# Design review: a nanobody against a YdhG-like domain-containing protein

The target was a YdhG-like domain-containing protein from Ekhidna.

Target sequence: MSTIQHFILGLDGQQKAIVSYLHHMMLEYDLIGKIRFKIPMYFQKSWVCYLNPIKNDGIELAFLNGYQLSNEQGILQAKNRKMVAGIDIFHVNEIPETAVREIINEALILDQIAKTKN

Starting nanobody, numbered sequentially rather than by an antibody scheme: EVQLVESGGGLVQAGGSLRLSCAASGFTFSSYEMYWYRQAPGKQRVVVASISRRGSTYYSNSVKGRFTISRDNAKNTVYLQMNSLKPEDTAVYYCARISKRGGVATYHWGQGTQVTVSS

Here is the predicted structure of the unmutated complex.
């Protein structure tokens, strides 16, 4: 059982449902999930995104370099953060899956280019 | 003023090839990473390929092995060579540059060029 699966077992209600769904989605990508700062975080060549419990039994899916993302889907919020942008989710059935997958793909490409030398 | 002008789109049969160009002006082209995005009918604009200032390239999984991004800094131009085209590659293709001013990232888009891949 992964450390993230152990984290999920400690959740209840919508937070458990949302994190379970998003973690399963993350496993479809070449991302390594680890617990950091007591929350699930996902790594490719650098840290890409994380799942953070928030008030009212919600989860924020946040992108560490979210300021670089196009936000063509219109769902990311910076919330007075200079680099981080994310989406607050309060029910598993309201996850905008297509938009989330598009943003993950964009974030992975941007992460790859940032680490490459000429 | 930043300007990006795409060209080279058109109608092509599946399995065919096209080469897109993006002419850049109004900025120091060699100082920026460059990107190709596409927008299929009824869908959102999504990234296809990127090229670093030094020429390193990255691709979405859907185009890896078929598309090649390149740049010519002397001509201020970025290219997208598209081979083995499929109907699902049908989209408007956009050249993009990202700038960061005052802690805000801004995407600069071209007008787009239509690529249509038939049967």
């Amino acid at each position: 059982m992964s450390t993230i699966q152990h984290f999920i077992l400690g959740l209840d209600g919508q937070q458990k449902a949302i994190v379970s769904y998003l973690h399963h989605m993350m496993l479809e990508y070449d991302l390594i999930g680890k617990i950091r700062f007591k929350i699930p975080m996902y790594f490719q060549k650098s840290w890409v995104c994380y799942l953070n419990p928030i008030k009212n039994d919600g989860i924020e899916l946040a992108f560490l370099n979210g300021y670089q993302l196009s936000n063509e889907q219109g769902i990311l919020q910076a919330k007075n953060r200079k680099m981080v942008a994310g989406i607050d989710i309060f029910h598993v059935n309201e996850i905008p899956e297509t938009a989330v997958r598009e943003i993950i793909n964009e974030a992975l490409i941007l992460d790859q280019i940032a680490k490459t030398k000429n | 003023e930043v300007q990006l002008v795409e060209s080279g789109g058109g109608l092509v049969q599946a399995g065919g090839s096209l080469r897109l160009s993006c002419a850049a002006s109004g900025f120091t082209f060699s100082s920026y990473e460059m990107y190709w995005y596409r927008q299929a009918p009824g869908k959102q604009r999504v990234v296809v390929a990127s090229i670093s200032r030094r020429g390193s390239t990255y691709y979405s999984n859907s185009v890896k092995g078929r598309f090649t991004i390149s740049r010519d800094n002397a001509k201020n131009t970025v290219y997208l060579q598209m081979n083995s085209l499929k109907p699902e590659d049908t989209a408007v293709y956009y050249c993009a540059r990202i700038s960061k001013r005052g802690g805000v990232a801004t995407y600069h888009w071209g007008q787009g060029t239509q690529v249509t891949v038939s049967s």

Every structure and binding outcome here was computed, not measured.

## Trial 1: Arg54Gly

Arg54Gly, in the binder's CDR2, left predicted binding essentially where it was. Neither arginine nor glycine made a consistent contact with the target, which probably explains why a long, charged side chain could go with so little effect. Elsewhere, binder Gln44 picked up a contact with target Gln73. The starting design remained the running best.

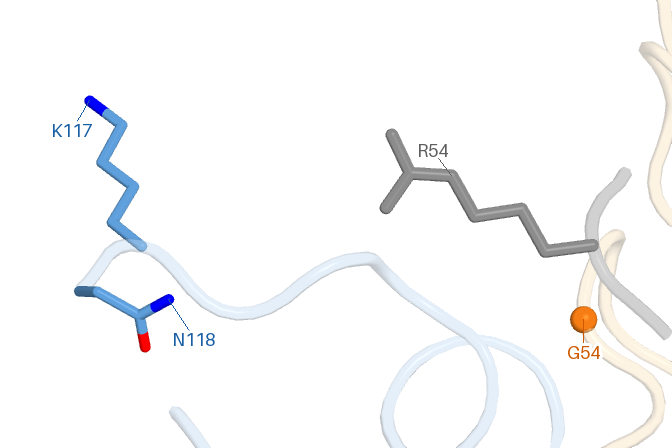
Arg54Gly with target Lys117 and Asn118, showing the old side chain in gray, the new residue in orange and target residues in blue. Here and below, any dashes link polar atoms that lie close in one sampled model; some don't hold up in repeat predictions, and the text doesn't count them.

## Trial 2: Tyr58Ser

With Tyr58Ser in CDR2, predicted binding was far stronger than for the running best. The tyrosine had lain against Gln112 and Ile113 on a target helix and hydrogen-bonded to the Gln112 backbone. Serine gave up that bond and sat against target Ile109 and Gln112. Binder Ser50 replaced Ser52 as a contact for target Ile113, and binder Gln44 met target Gln73.

Removing the bulky ring may have let CDR2 settle more comfortably on the helix, outweighing the lost hydrogen bond. The change was carried forward.

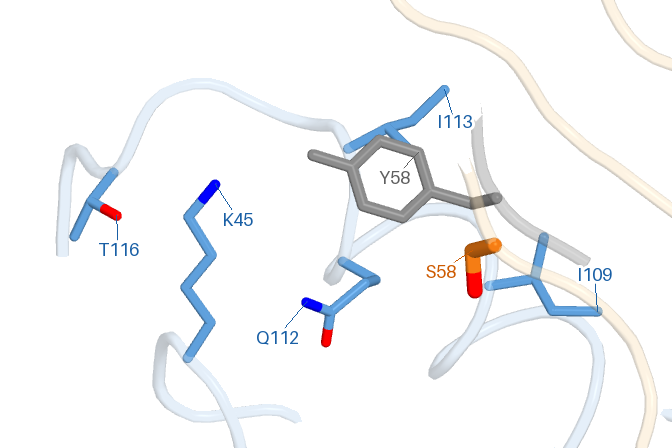
Tyr58Ser with target Lys45, Ile109, Gln112, Ile113 and Thr116.

## Trial 3: Tyr107Leu

The prediction for Tyr107Leu, in CDR3, placed it far below the running best. The tyrosine had rested on target Gln68, Leu69 and Ser70, with hydrogen bonds to the backbones of Gln68 and Ser70 and to Glu106. The leucine variant could not be placed reliably on the target, so its contacts were unknown. Leucine is hydrophobic but has neither a flat ring nor a hydroxyl, and either loss could have mattered. Tyr107 stayed.

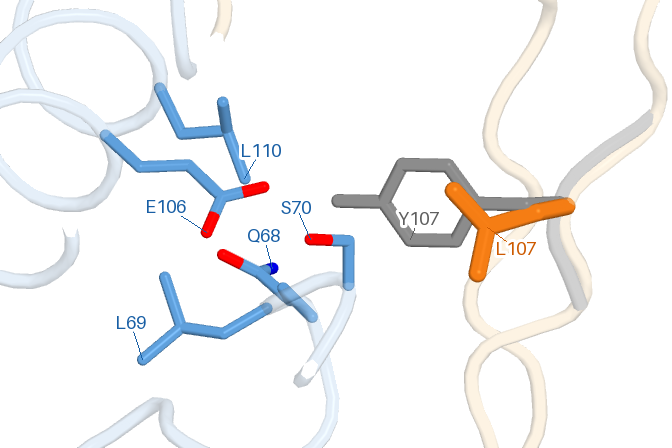
Tyr107Leu, overlaid on the earlier design's pose, with target Gln68, Leu69, Ser70, Glu106 and Leu110.

## Trial 4: Glu33Val

The binder with Glu33Val in CDR1 was predicted to underperform the running best. Valine touched target Ile113 just as glutamate had, and binder Ser52 and Ser58 also gained contacts with that isoleucine. However, binder Tyr35 lost its contact with Ile113, and binder Lys100 no longer lay against target Gln68.

A hydrophobic residue beside an isoleucine looks like a natural match, but valine branches close to the backbone and may have shifted how its neighbors met the helix. The change was dropped.

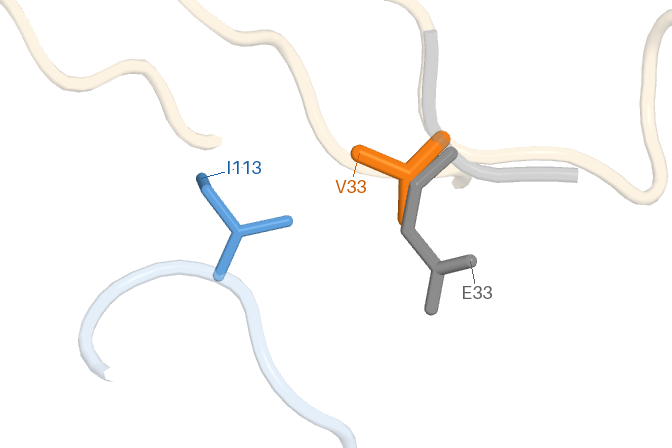
Glu33Val with target Ile113.

## Trial 5: Tyr35Gly

Modelled binding deteriorated sharply with Tyr35Gly. This CDR1 tyrosine had covered Leu110 and Ile113, two hydrophobic residues on the target helix, and without it no dependable binding arrangement emerged. Glycine probably left that patch uncovered, and its flexibility may also have loosened the binder's own backbone. The running best kept Tyr35.

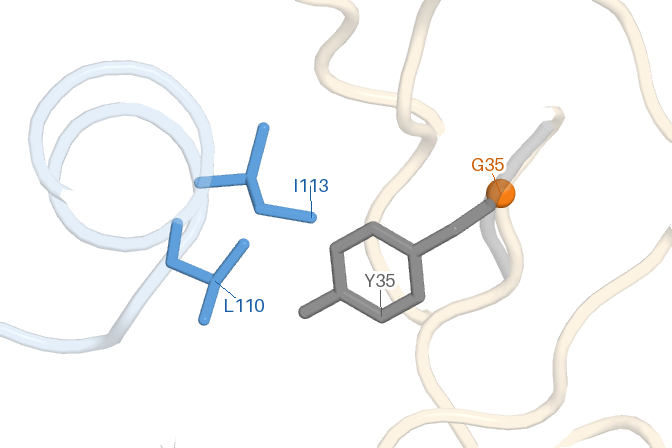
Tyr35Gly, overlaid on the earlier design's pose, with target Leu110 and Ile113.

## Trial 6: Ser58Arg

Ser58Arg gave a binder expected to be far looser than the running best. Serine had fitted against target Ile109 and Gln112, whereas the arginine variant had no well-defined position on the target. Together with the earlier gain from removing tyrosine, this suggested that very large side chains fit poorly here, although the positive charge could also have contributed. Ser58 was retained.

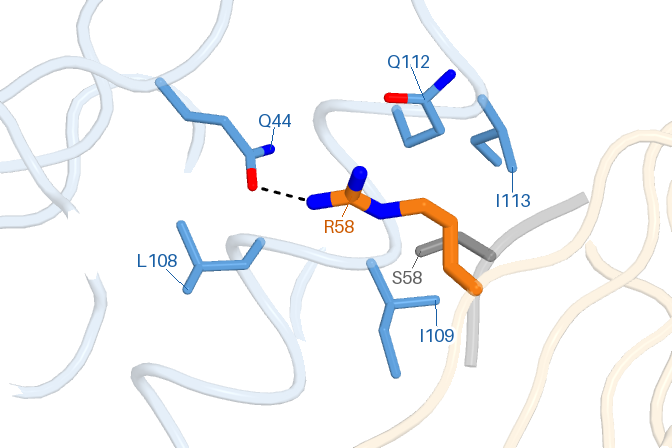
Ser58Arg with the target's Gln44, Leu108, Ile109, Gln112 and Ile113.

## Trial 7: Tyr107Ala

Tyr107Ala pushed predicted binding steeply downward. The tyrosine had spanned target Gln68 through Ser70 and reached Glu106, but the alanine variant yielded no trustworthy complex. A methyl group can cover little of that surface. Since leucine had also fared badly, simple hydrophobic character seemed insufficient at this position, and the change was discarded.

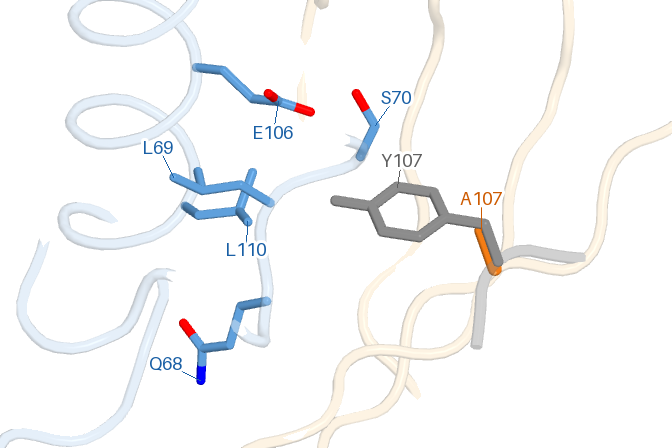
Tyr107Ala, overlaid on the earlier design's pose, with target Gln68, Leu69, Ser70, Glu106 and Leu110.

## Trial 8: Tyr107Lys

With Tyr107Lys in place, computed binding was weaker than for the running best. Lysine still lay along target Leu69 and Ser70 and formed a hydrogen bond to the Leu69 backbone. It lacked tyrosine's packing against target Gln68 and its hydrogen bonds to Gln68, Ser70 and Glu106.

A long chain with a polar tip may have partly imitated tyrosine, which would explain a smaller setback than with leucine or alanine. The running best was unchanged.

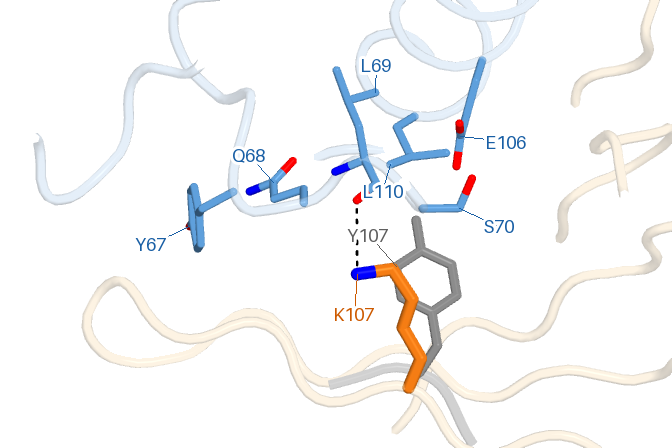
Tyr107Lys with target Tyr67, Gln68, Leu69, Ser70, Glu106 and Leu110.

## Trial 9: Arg53Trp

Modelling put Arg53Trp, in CDR2, far below the running best. The arginine had sat close to target Lys115, so removing its positive charge might have been expected to relieve repulsion. Instead, the tryptophan variant could not be positioned with any certainty. The contacts did not explain this result, though the broad, rigid ring may have been hard to accommodate. Arg53 stayed.

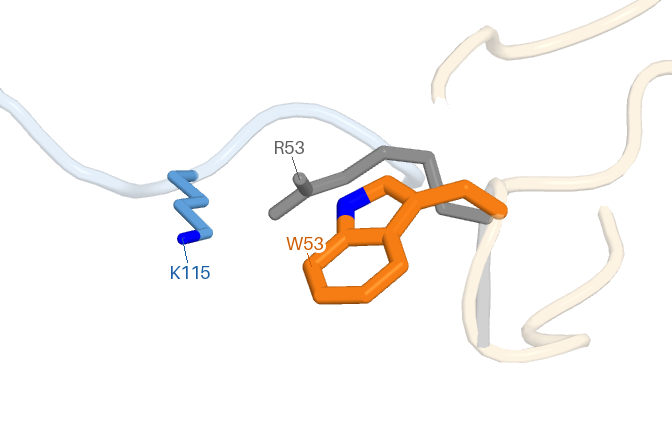
Arg53Trp, overlaid on the earlier design's pose, with target Lys115.

## Trial 10: Gly103Asp

The binder with Gly103Asp in CDR3 fell far short of the running best in predicted binding. Glycine had only grazed target Tyr67 and Lys82. Aspartate could in principle have paired with that lysine, but no convincing bound structure emerged. A charge held close to the backbone may have been poorly accommodated, or the loop may have changed shape; the sparse contacts left the cause open. The change was not kept.

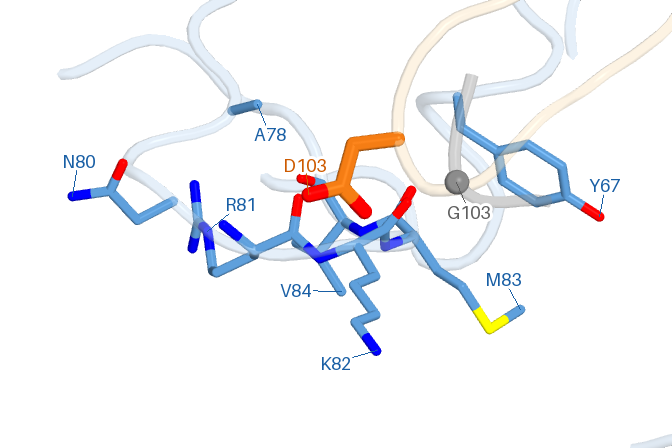
Gly103Asp, overlaid on the earlier design's pose, with target residues including Tyr67, Arg81, Lys82 and Met83.

## Trial 11: Ser50Gly

Predicted binding improved greatly over the running best with Ser50Gly in CDR2. Serine had pressed against target Ile113, while glycine only brushed Ile109 and Ile113. The new contacts came from other binder residues: Tyr35 reached target Ile109, Ser58 reached Ile113, and Ile98 in CDR3 reached Leu110. Binder Tyr107 lost its hydrogen bond to target Glu106.

Removing a small polar side chain apparently let the hydrophobic face of the helix nestle closer to the binder. Gly50 joined Ser58 in the new running best.

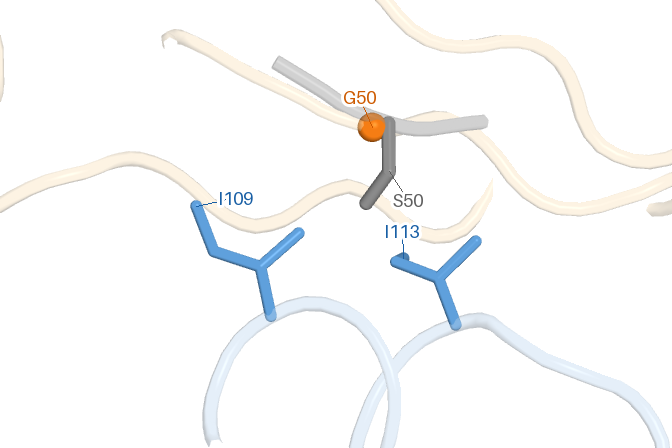
Ser50Gly with target Ile109 and Ile113.

## Trial 12: Tyr107Phe

Tyr107Phe produced a binder predicted to be looser than the running best. Phenylalanine preserved the packing against target Gln68, Leu69 and Ser70 but lost the hydrogen bonds to the Gln68 and Ser70 backbones. Binder Lys100 also lost its hydrogen bond to Gln68.

The two residues differ only by a hydroxyl, so this was the cleanest evidence that tyrosine's polar tip contributed beyond its ring. Tyr107 was kept.

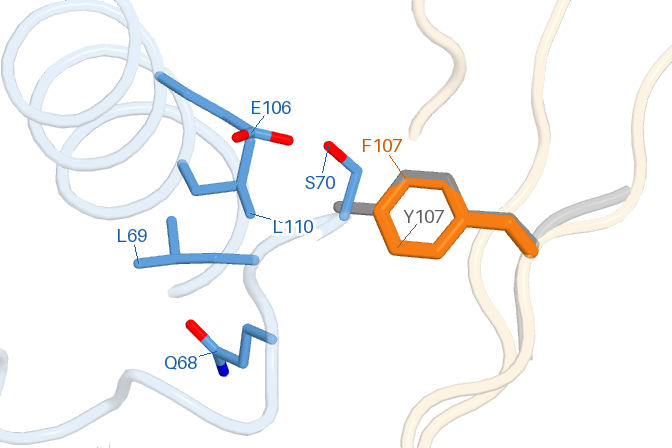
Tyr107Phe with target Gln68, Leu69, Ser70, Glu106 and Leu110.

## Trial 13: Gly103Gln

Gly103Gln moved predicted binding neither up nor down to any real extent. Where glycine had skimmed target Tyr67, Lys82 and Met83, glutamine made fuller contact with the last two. Meanwhile, target Gln68 lost a hydrogen bond from binder Lys100 and packing from binder Ala105, so gains and losses may have cancelled.

The position evidently could take a side chain, which pointed to aspartate's charge or shape as the earlier problem, although that trial had preceded Ser50Gly. The running best kept Gly103.

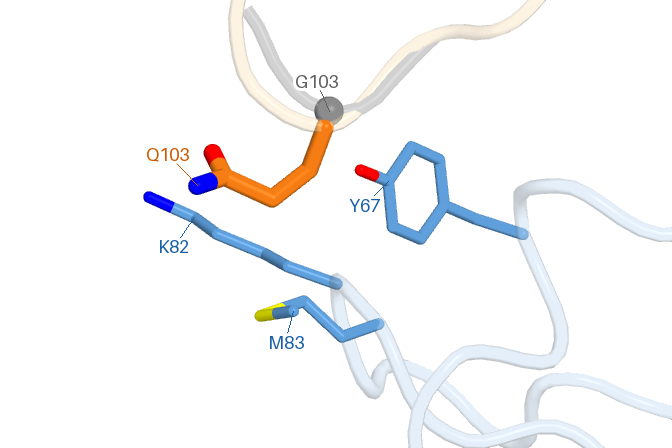
Gly103Gln with target Tyr67, Lys82 and Met83.

## Trial 14: Ile51Met

With Ile51Met in CDR2, modelled binding was about the same as for the running best. Both residues made only glancing contact with target Ile113. Exchanging one hydrophobic side chain for another of similar size probably altered little of the binding surface. The change was not adopted.

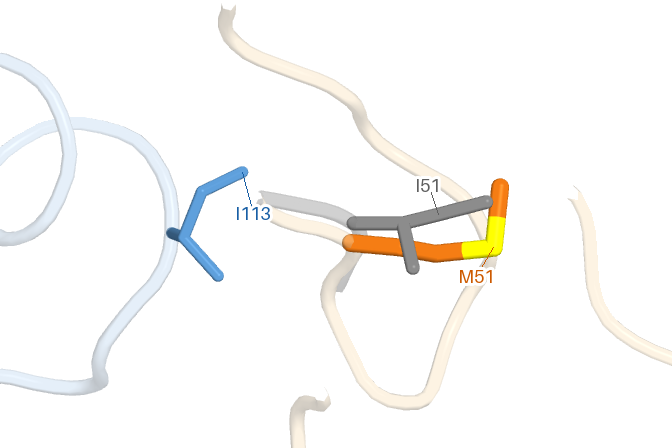
Ile51Met with target Ile113.

## Trial 15: Tyr59Trp

The prediction for Tyr59Trp, also in CDR2, placed it level with the running best. Tryptophan, like tyrosine, scarcely reached target Ile109, so the larger ring seemed to add no useful surface. Binder Gln44 lost its contact with target Glu72 at no evident cost. Tyr59 remained.

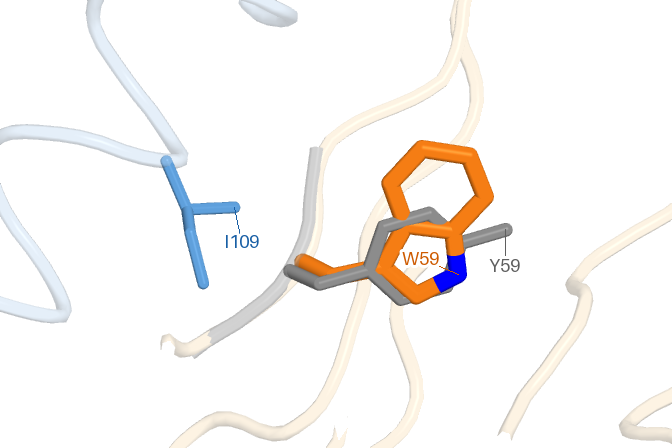
Tyr59Trp with target Ile109.

## Trial 16: Ser58Gln

The binder with Ser58Gln roughly matched the running best in computed binding. Glutamine met the same target residues as serine, namely Ile109, Gln112 and Ile113, while binder Gln44 lost contact with target Glu72.

Position 58 therefore did not have to be tiny, at least with Gly50 present. A flexible, neutral side chain of moderate size appeared to fit where tyrosine and arginine had done poorly. Ser58 stayed.

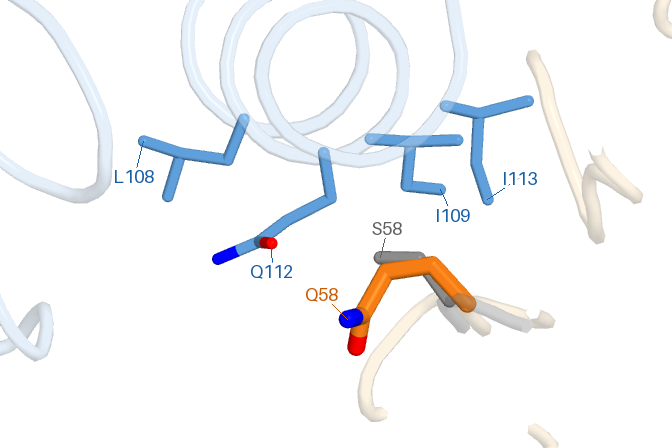
Ser58Gln with target Leu108, Ile109, Gln112 and Ile113.

## The final design: Tyr58Ser and Ser50Gly

The best design overall carried Tyr58Ser and Ser50Gly, both of which trimmed CDR2 side chains facing the target helix. It was predicted to bind far better than the starting nanobody, and its interface was modelled with confidence.

Final sequence: EVQLVESGGGLVQAGGSLRLSCAASGFTFSSYEMYWYRQAPGKQRVVVAGISRRGSTSYSNSVKGRFTISRDNAKNTVYLQMNSLKPEDTAVYYCARISKRGGVATYHWGQGTQVTVSS

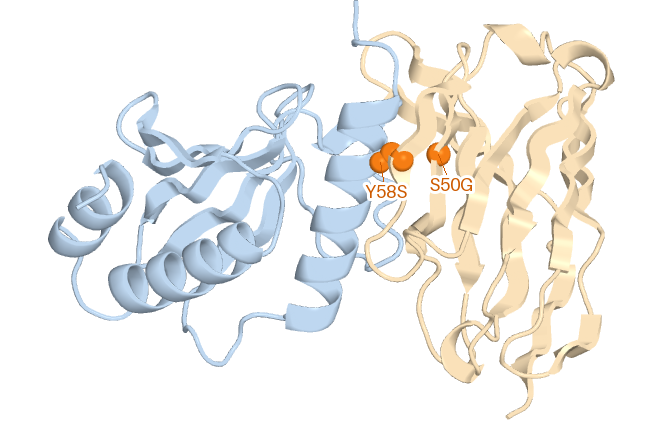
The whole final complex, with the target in pale blue, the binder in pale orange and the Ser50Gly and Tyr58Ser changes as orange spheres.

## What this target wants from a binder

The predictions favored a close fit over the target's helical patch of Ile109, Leu110 and Ile113. The aromatic ring of binder Tyr35 covered all three, supported by Ile98 against Leu110 and Glu33 against Ile113 and Ala114. Leaving room nearby seemed important: glycine was preferred to serine at binder position 50, and neutral, polar serine or glutamine suited position 58.

Along target Tyr67 to Ser70, the predictions favored tyrosine at binder position 107, with a ring for packing and a hydroxyl for hydrogen bonding. Binder Lys100 and Ala105 added contacts with target Tyr67 and Gln68. In the framework, Tyr37 hydrogen-bonded to target Glu106, Arg45 formed a salt bridge with target Glu72, and Val46 and Val47 lay against the helix, though none of these supporting residues was varied.

The predictions argued against replacing Tyr107, stripping Tyr35 to glycine, or placing tyrosine or arginine at 58, valine at 33, tryptophan at 53 or aspartate at 103. The changes tried at 51, 54 and 59 made little difference, but positions 53 and 103 showed that light contact with the target did not make a residue safe to change.